A nanobody against a bacterial metal-binding protein

How does a binder hold a surface where greasy and charged groups sit side by side? On this bacterial metal-binding protein, a helix presents alanine and phenylalanine beside glutamate and lysine, while nearby loops offer exposed backbone. A partner must cover the hydrocarbon without stranding the polar groups. Every structure and change in binding described here is calculated from modelled interfaces, not measured.

The target: MSSIHGHEVLQMMLASGESWTVASLEAAIRRRFGEEARFHTCSAENLSAAQLVAFLEKKGKFIAREEGLTTAENKICRH

The starting nanobody: DVQLVESGGGLVQPGGSLRLSCAYSGSIYKITVMDWYRQAPGKERELVAGIIIGDGDYADSTNYADSVKGRFTISRDSAKNTVYLQMNSLKPEDTAVYYCNAAQLLRYRLNDYWGQGTQVTVSS

Predicted starting complex, target first:
């Protein structure tokens, strides 16, 4: 089972145009990528959806707005 | 509010070992990331090691700065609300104040909490 890079989640957020709470984002990730999916970033591996969201928030990849969390293209793949 | 207390710092010779502890208490609901940072004089604070706390059947996920991989190990004892940093094969460049950081993930935002820091000095 291949691991899904966290930038795919950021791309999903950007493409949808939606805003999320932490809980609704985790649910959307599970629906899009599967309940059993595993995720990674450049520095972290073998993450659940919940762990990925926590890590991405810690890394400043989300923008908090009145309607909820979003992201921007400049937050994706900053390597 | 979350309180973080670091301990275990000190003076050690090159090649030596130390184990740092960070006890967390207070309103610890939804703490999801625990990190160790360090800051040497005149340098920027840098991430040393982190632990992303597992949920349900998921194990904790750990990550490390390249400069400490293979020498340092982060671990957690959930029963004691304590995170550890085992530091082996210490080098003079590891000399710094080490800070514990806890991230509490709320509805839309993350609260960060920091300890006061503990000094680690690696010198002959």
């Amino acid at each position: 089972m291949s691991s899904i890079h966290g930038h795919e989640v950021l791309q999903m957020m950007l493409a949808s145009g939606e805003s999320w709470t932490v809980a609704s984002l985790e649910a959307a990730i599970r629906r899009r990528f599967g309940e059993e999916a595993r995720f990674h970033t450049c520095s972290a591996e073998n993450l659940s959806a919940a762990q990925l969201v926590a890590f991405l928030e810690k890394k400043g990849k989300f923008i908090a707005r009145e309607e909820g969390l979003t992201t921007a293209e400049n937050k994706i793949c900053r390597h | 509010d979350v309180q973080l207390v670091e301990s275990g710092g000190g003076l050690v010779q090159p090649g030596g070992s130390l184990r740092l502890s960070c006890a967390y208490s207070g309103s610890i609901y939804k703490i999801t990331v625990m990190d160790w940072y360090r800051q040497a004089p005149g340098k920027e604070r840098e991430l040393v090691a982190g632990i992303i706390i597992g949920d349900g059947d998921y194990a904790d996920s750990t990550n490390y700065a390249d400069s400490v991989k293979g020498r340092f190990t982060i671990s957690r004892d959930s029963a004691k609300n304590t995170v550890y940093l085992q530091m082996n094969s210490l080098k003079p460049e590891d000399t710094a104040v080490y800070y514990c950081n806890a991230a509490q993930l709320l509805r839309y935002r993350l609260n960060d909490y920091w300890g006061q820091g503990t000094q680690v000095t690696v010198s002959s």

Numbering runs sequentially along each chain, without an antibody scheme. Each step swaps nanobody residues in the reference, the best design so far.

1. What comes of aspartate in place of Ile52 and leucine in place of Ala103? Ile52, in CDR2, packs against the target's Leu47, Gln51 and Phe55, with a backbone hydrogen bond to Gln51; Ala103, in CDR3, meets target Lys58. Predicted affinity decreases, and the reference stands. No reliable pose emerges. Burying a charge among greasy groups could be costly, but so could crowding Lys58.

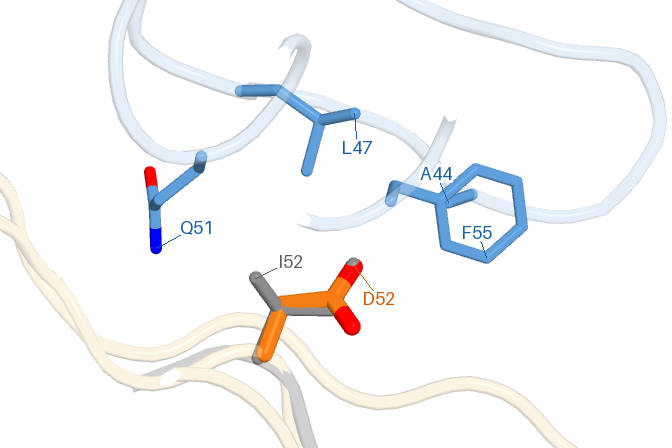
Aspartate in place of Ile52, overlaid on the earlier pose near Leu47, Gln51 and Phe55, with the old side chain gray, the new one orange and target residues blue. The close-ups each come from a single predicted structure, whose polar contacts are dashed; only those that persist from model to model count as bonds in the text.

2. What about glutamine in place of Gly54 and valine in place of Leu106? The old residues only graze the target, at Gln51 and Val22 respectively. The pair is computed to be unfavorable and is dropped. Its placement is uncertain, so contacts offer no explanation, though the loop may need glycine's flexibility.

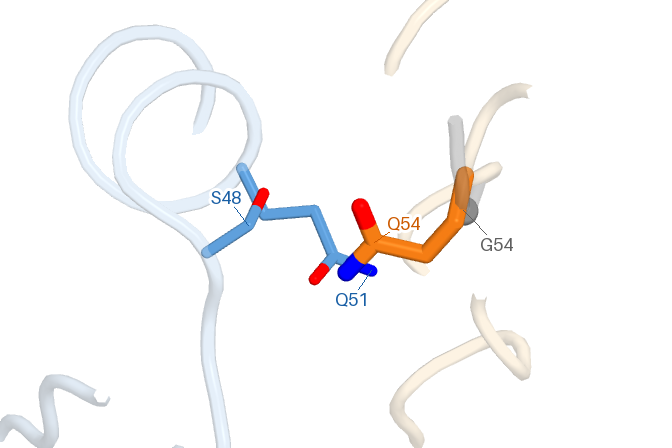
Glutamine in place of Gly54, overlaid on the earlier pose near target Ser48 and Gln51.

3. How does arginine fare in place of Tyr58, whose CDR2 ring lies against the target's Arg38 and Ser48? Predicted affinity decreases, so tyrosine stays. The variant finds no dependable pose; repulsion between the new positive charge and Arg38 is a plausible cause.

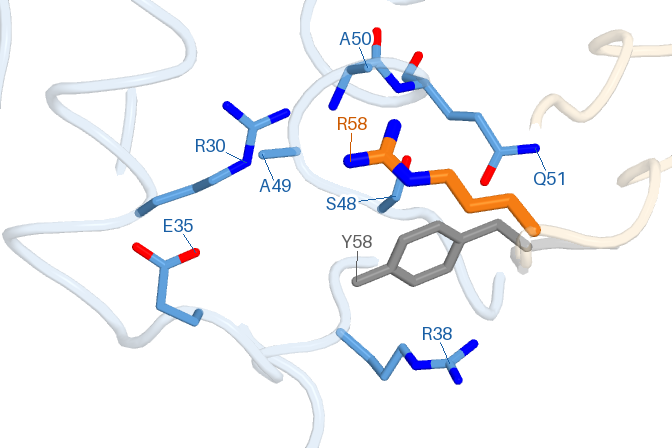
Arginine in place of Tyr58, overlaid on the earlier pose near target Arg38 and Ser48.

4. What happens with lysine in place of Arg107 and glutamate in place of Asp112, both in CDR3? Arg107 rests on target Thr21 and hydrogen-bonds backbone to backbone with Val22; Asp112 forms a salt bridge with target Lys58. The change is computed to be favorable, and both swaps enter the reference. Those contacts persist, Glu112 also packs against Lys58, and the nanobody's Tyr37 gains a hydrogen bond to it. Glutamate's extra reach may help, though neither swap is tested alone.

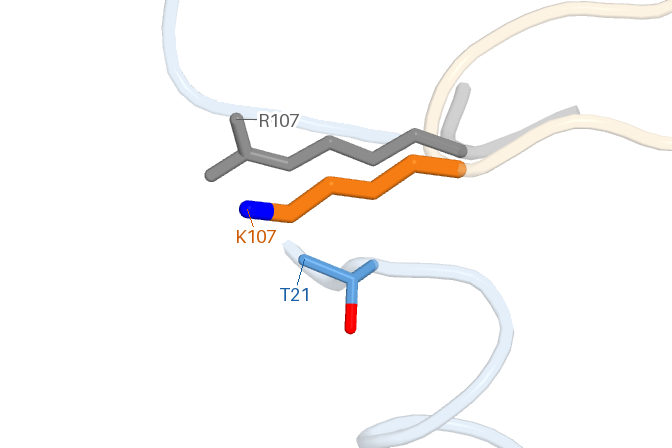
Lysine in place of Arg107, beside target Thr21.

5. What does one more carbon do, with isoleucine in place of Val33? This CDR1 valine sits against the target's Ala54 and Lys58. Predicted affinity increases greatly, and Ile33 is kept. Its partners are the same, so the larger side chain probably fills the space against the helix more completely.

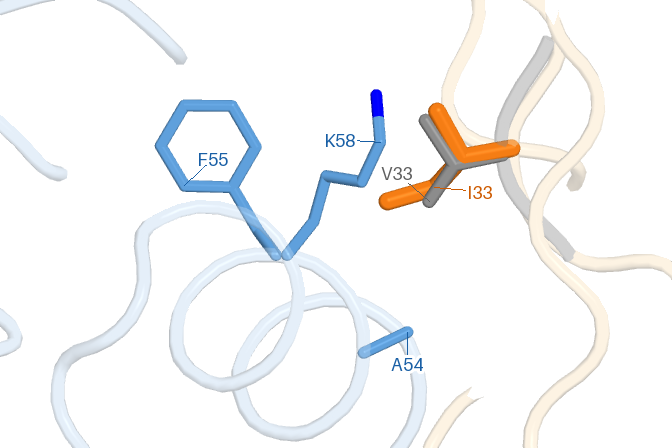
Isoleucine in place of Val33, with target Ala54, Phe55 and Lys58.

6. Suppose we put arginine in place of Ala103 and glycine in place of Leu110? Both old residues contact target Lys58, and Leu110 also covers Glu57. This is computed to be strongly unfavorable, leaving the reference unchanged. No convincing pose remains. Arginine may crowd and repel Lys58, while glycine removes a side chain from the helix face.

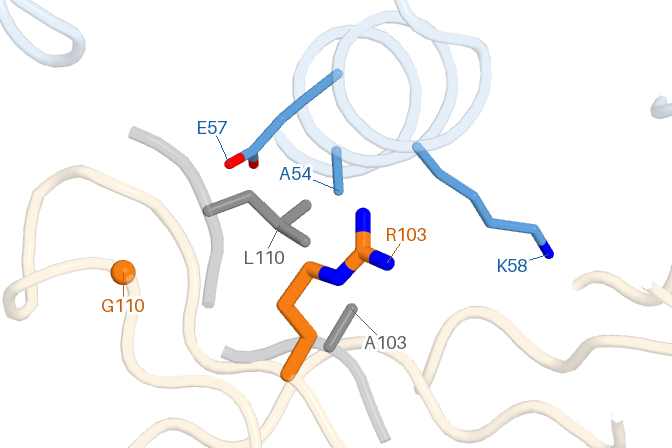
Arginine in place of Ala103 and glycine in place of Leu110, near target Ala54, Glu57 and Lys58.

7. What follows from glutamine in place of Ile53 and tyrosine in place of Lys107? Ile53 just brushes target Gln51; Lys107 has the Thr21 contact and the backbone bond to Val22. Predicted affinity decreases, and neither swap is retained. Gln53 stays peripheral, and Tyr107 keeps the bond but leaves Thr21. That loss may outweigh new packing by the nanobody's Thr32 on target Ala54 and Tyr108 on target Leu69.

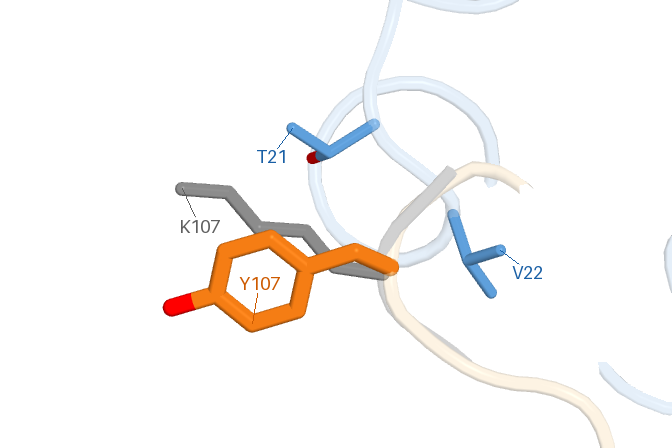
Tyrosine in place of Lys107, near target Thr21 and Val22.

8. And glycine in place of Leu106, with serine in place of Leu110? The first leucine hardly reaches target Val22, while the second lies on Glu57 and Lys58. The pair is computed to be favorable and becomes the reference. Gly106 remains marginal, but Ser110 hydrogen-bonds to target Glu57 through both backbone and side chain. The nanobody's Thr32 gains packing on Ala54, and Tyr37 loses its bond to Lys58. A hydroxyl plausibly suits the carboxylate better than leucine does, although glycine may contribute too.

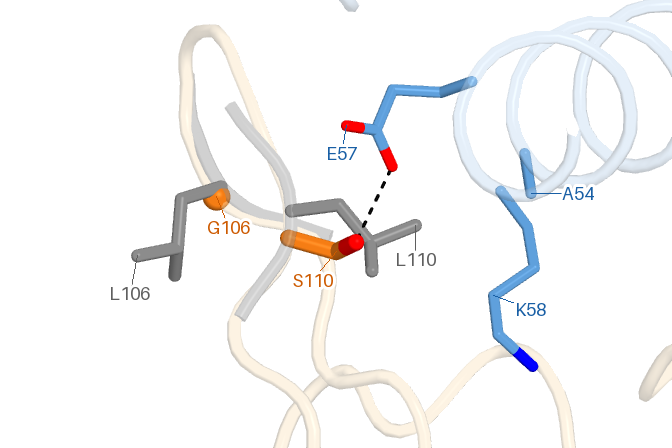
Serine in place of Leu110 and glycine in place of Leu106, with target Ala54, Glu57 and Lys58.

9. How does the interface respond to histidine in place of Tyr108 and threonine in place of Ser110? Tyr108 lies over the target's Thr21 and Gly68, and Ser110 bonds to Glu57. Predicted affinity decreases sharply, so both swaps are discarded. The pose becomes uncertain. Histidine may cover too little surface, or threonine's methyl may disturb the hydrogen bonds.

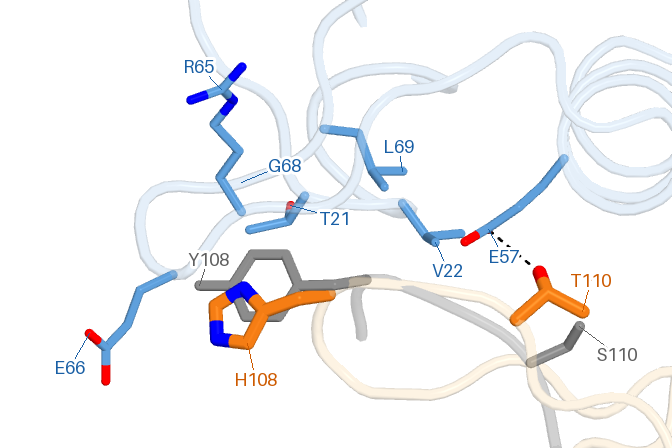
Histidine in place of Tyr108 and threonine in place of Ser110, near target Thr21, Glu57 and Gly68.

10. What of isoleucine in place of Leu105 and asparagine in place of Tyr108? Leu105 nestles among the target's Val22, Ala54 and Glu57, while Tyr108 covers Thr21 and Gly68. The result is computed to be very unfavorable, and the reference holds. There is no trustworthy pose. Removal of tyrosine, shared with the previous step, is a suspect, but branching near the backbone at 105 could also fit poorly.

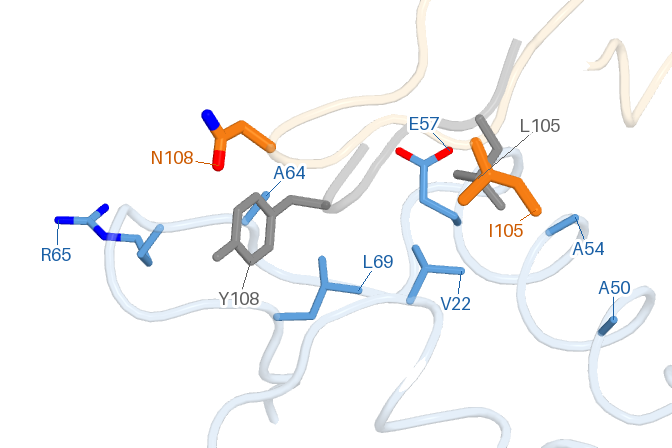
Isoleucine in place of Leu105 and asparagine in place of Tyr108, overlaid on the earlier pose near target Val22, Ala54, Glu57 and Leu69.

11. Where do serine in place of Ile53 and glutamine in place of Ala59 lead? Ile53 skims target Gln51, to which Ala59 makes a backbone hydrogen bond. Predicted affinity decreases steeply, and the pair is set aside. Both new residues bond to Gln51 through their backbones, and Glu112 regains a salt bridge to target Lys58. However, Ile33 loses a contact with target Phe55, and Ile52 one with Leu47, suggesting that hydrophobic packing matters more than the added polar links.

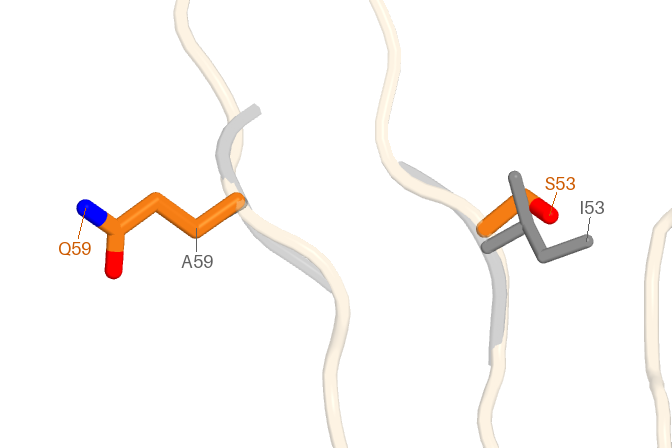
Glutamine in place of Ala59 and serine in place of Ile53, with no target residue near enough to draw.

12. What does tryptophan do in place of Lys107, which leans on target Thr21 and pairs backbones with Val22? It is computed to be unfavorable, so lysine remains. Like tyrosine, tryptophan preserves the backbone bond but loses Thr21. A slender, flexible chain apparently lies along that threonine more easily than a ring.

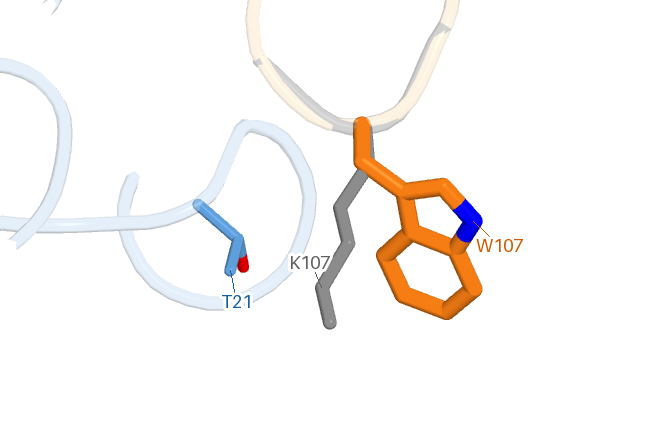
Tryptophan in place of Lys107, beside target Thr21.

13. How about methionine in place of Leu105, amid the target's Val22, Ala54 and Glu57? Predicted affinity increases, and Met105 joins the reference. It touches the same residues, so the likely gain is in fit, with an unbranched chain adapting to the space between them.

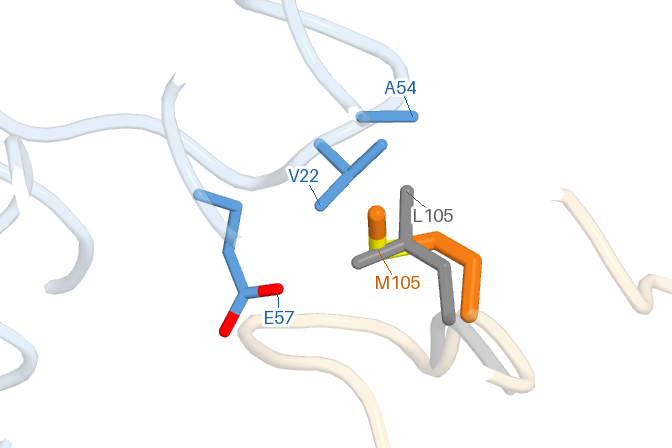
Methionine in place of Leu105, with target Val22, Ala54 and Glu57.

14. What results from valine in place of Ile52 and alanine in place of Tyr58? Ile52 engages the target's Leu47, Gln51 and Phe55; Tyr58 rests on Arg38 and Ser48. Predicted affinity is essentially unchanged, and the reference is retained. Val52 preserves the packing and the backbone bond to Gln51, whereas Ala58 only grazes Ser48 and Gln51. The ring seems dispensable, unless valine compensates for its loss.

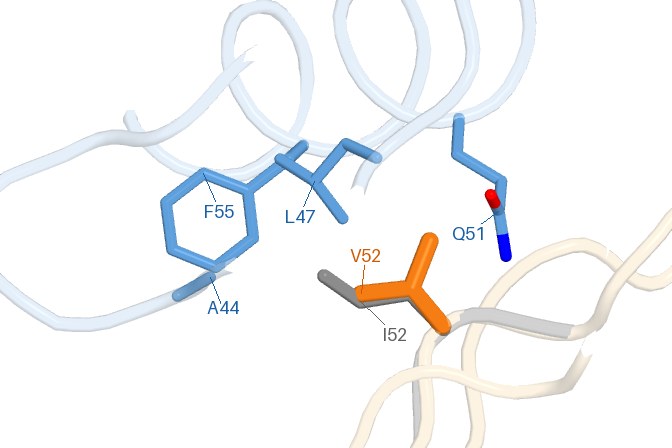
Valine in place of Ile52, near target Leu47, Gln51 and Phe55.

15. What do we get from threonine in place of Asp55 and isoleucine in place of Tyr58? Asp55, in CDR2, hydrogen-bonds to target Ser48 and touches Ala50; Tyr58 meets Arg38 and Ser48. The combination is computed to be unfavorable and is not kept. Thr55 makes no lasting contact, and Ile58 retains only Ser48. Since alanine at 58 is tolerated in the previous pair, losing aspartate's bond is the likelier cause.

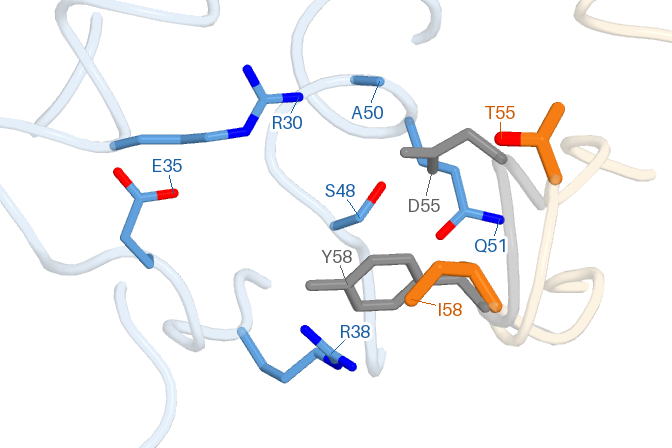
Isoleucine in place of Tyr58 and threonine in place of Asp55, near target Arg38, Ser48 and Ala50.

16. What is the effect of arginine in place of Gly54 and glutamine in place of Lys107? Gly54 sits at the fringe of target Gln51, and Lys107 contacts Thr21 and Val22. Predicted affinity decreases greatly, and the reference stays. No pose is credible. As in step 2, the loop may resist a side chain at 54, but the companion swap prevents a firm conclusion.

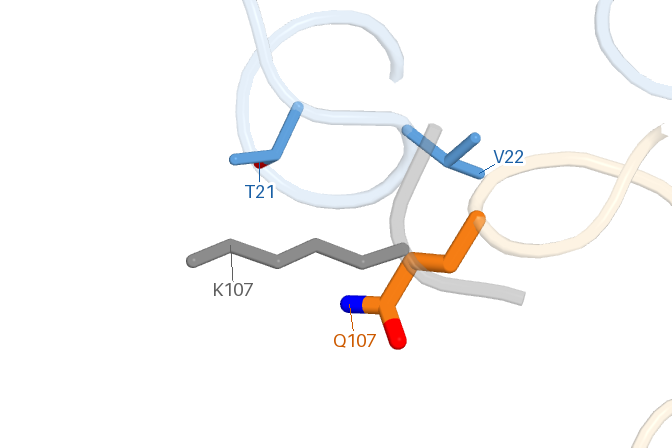
Glutamine in place of Lys107, overlaid on the earlier pose near target Thr21 and Val22.

The best design comes from step 13 and carries Ile33, Met105, Gly106, Lys107, Ser110 and Glu112. Its interface is modelled with confidence, and its predicted affinity is far above that of the start.

Its sequence: DVQLVESGGGLVQPGGSLRLSCAYSGSIYKITIMDWYRQAPGKERELVAGIIIGDGDYADSTNYADSVKGRFTISRDSAKNTVYLQMNSLKPEDTAVYYCNAAQMGKYRSNEYWGQGTQVTVSS

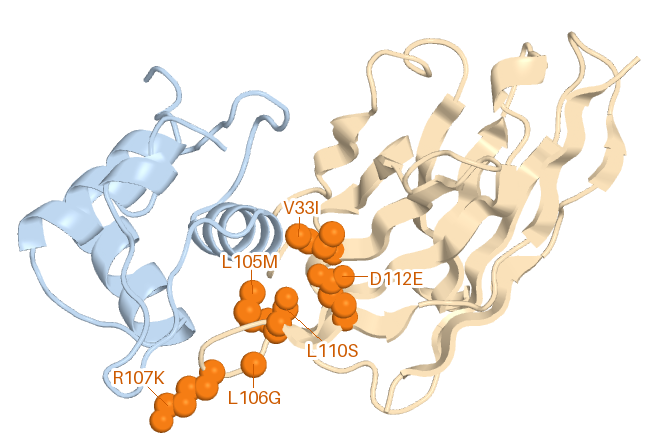
The final complex, with the target pale blue, the nanobody pale orange and side chains that differ from the start as orange spheres.

So what does this target want? The predictions favor close hydrophobic packing around its Ala54, Phe55 and Val22, most clearly from the nanobody's Ile33 and Met105, with isoleucine or valine at 52 covering target Leu47. They favor polar partners around that core: Asp35, Asn101 and Glu112 about target Lys58, Ser110 at Glu57, and Asp55 at Ser48. Backbone bonds to target Gln51 and Val22 complete the grip, with flexible Lys107 and aromatic Tyr108 beside Thr21.

The predictions disfavor aromatic rings at nanobody position 107 and arginine at 58. On the weaker evidence of paired swaps, they also argue against a charge at 52, bulk at 103, and replacing Gly54 or Tyr108.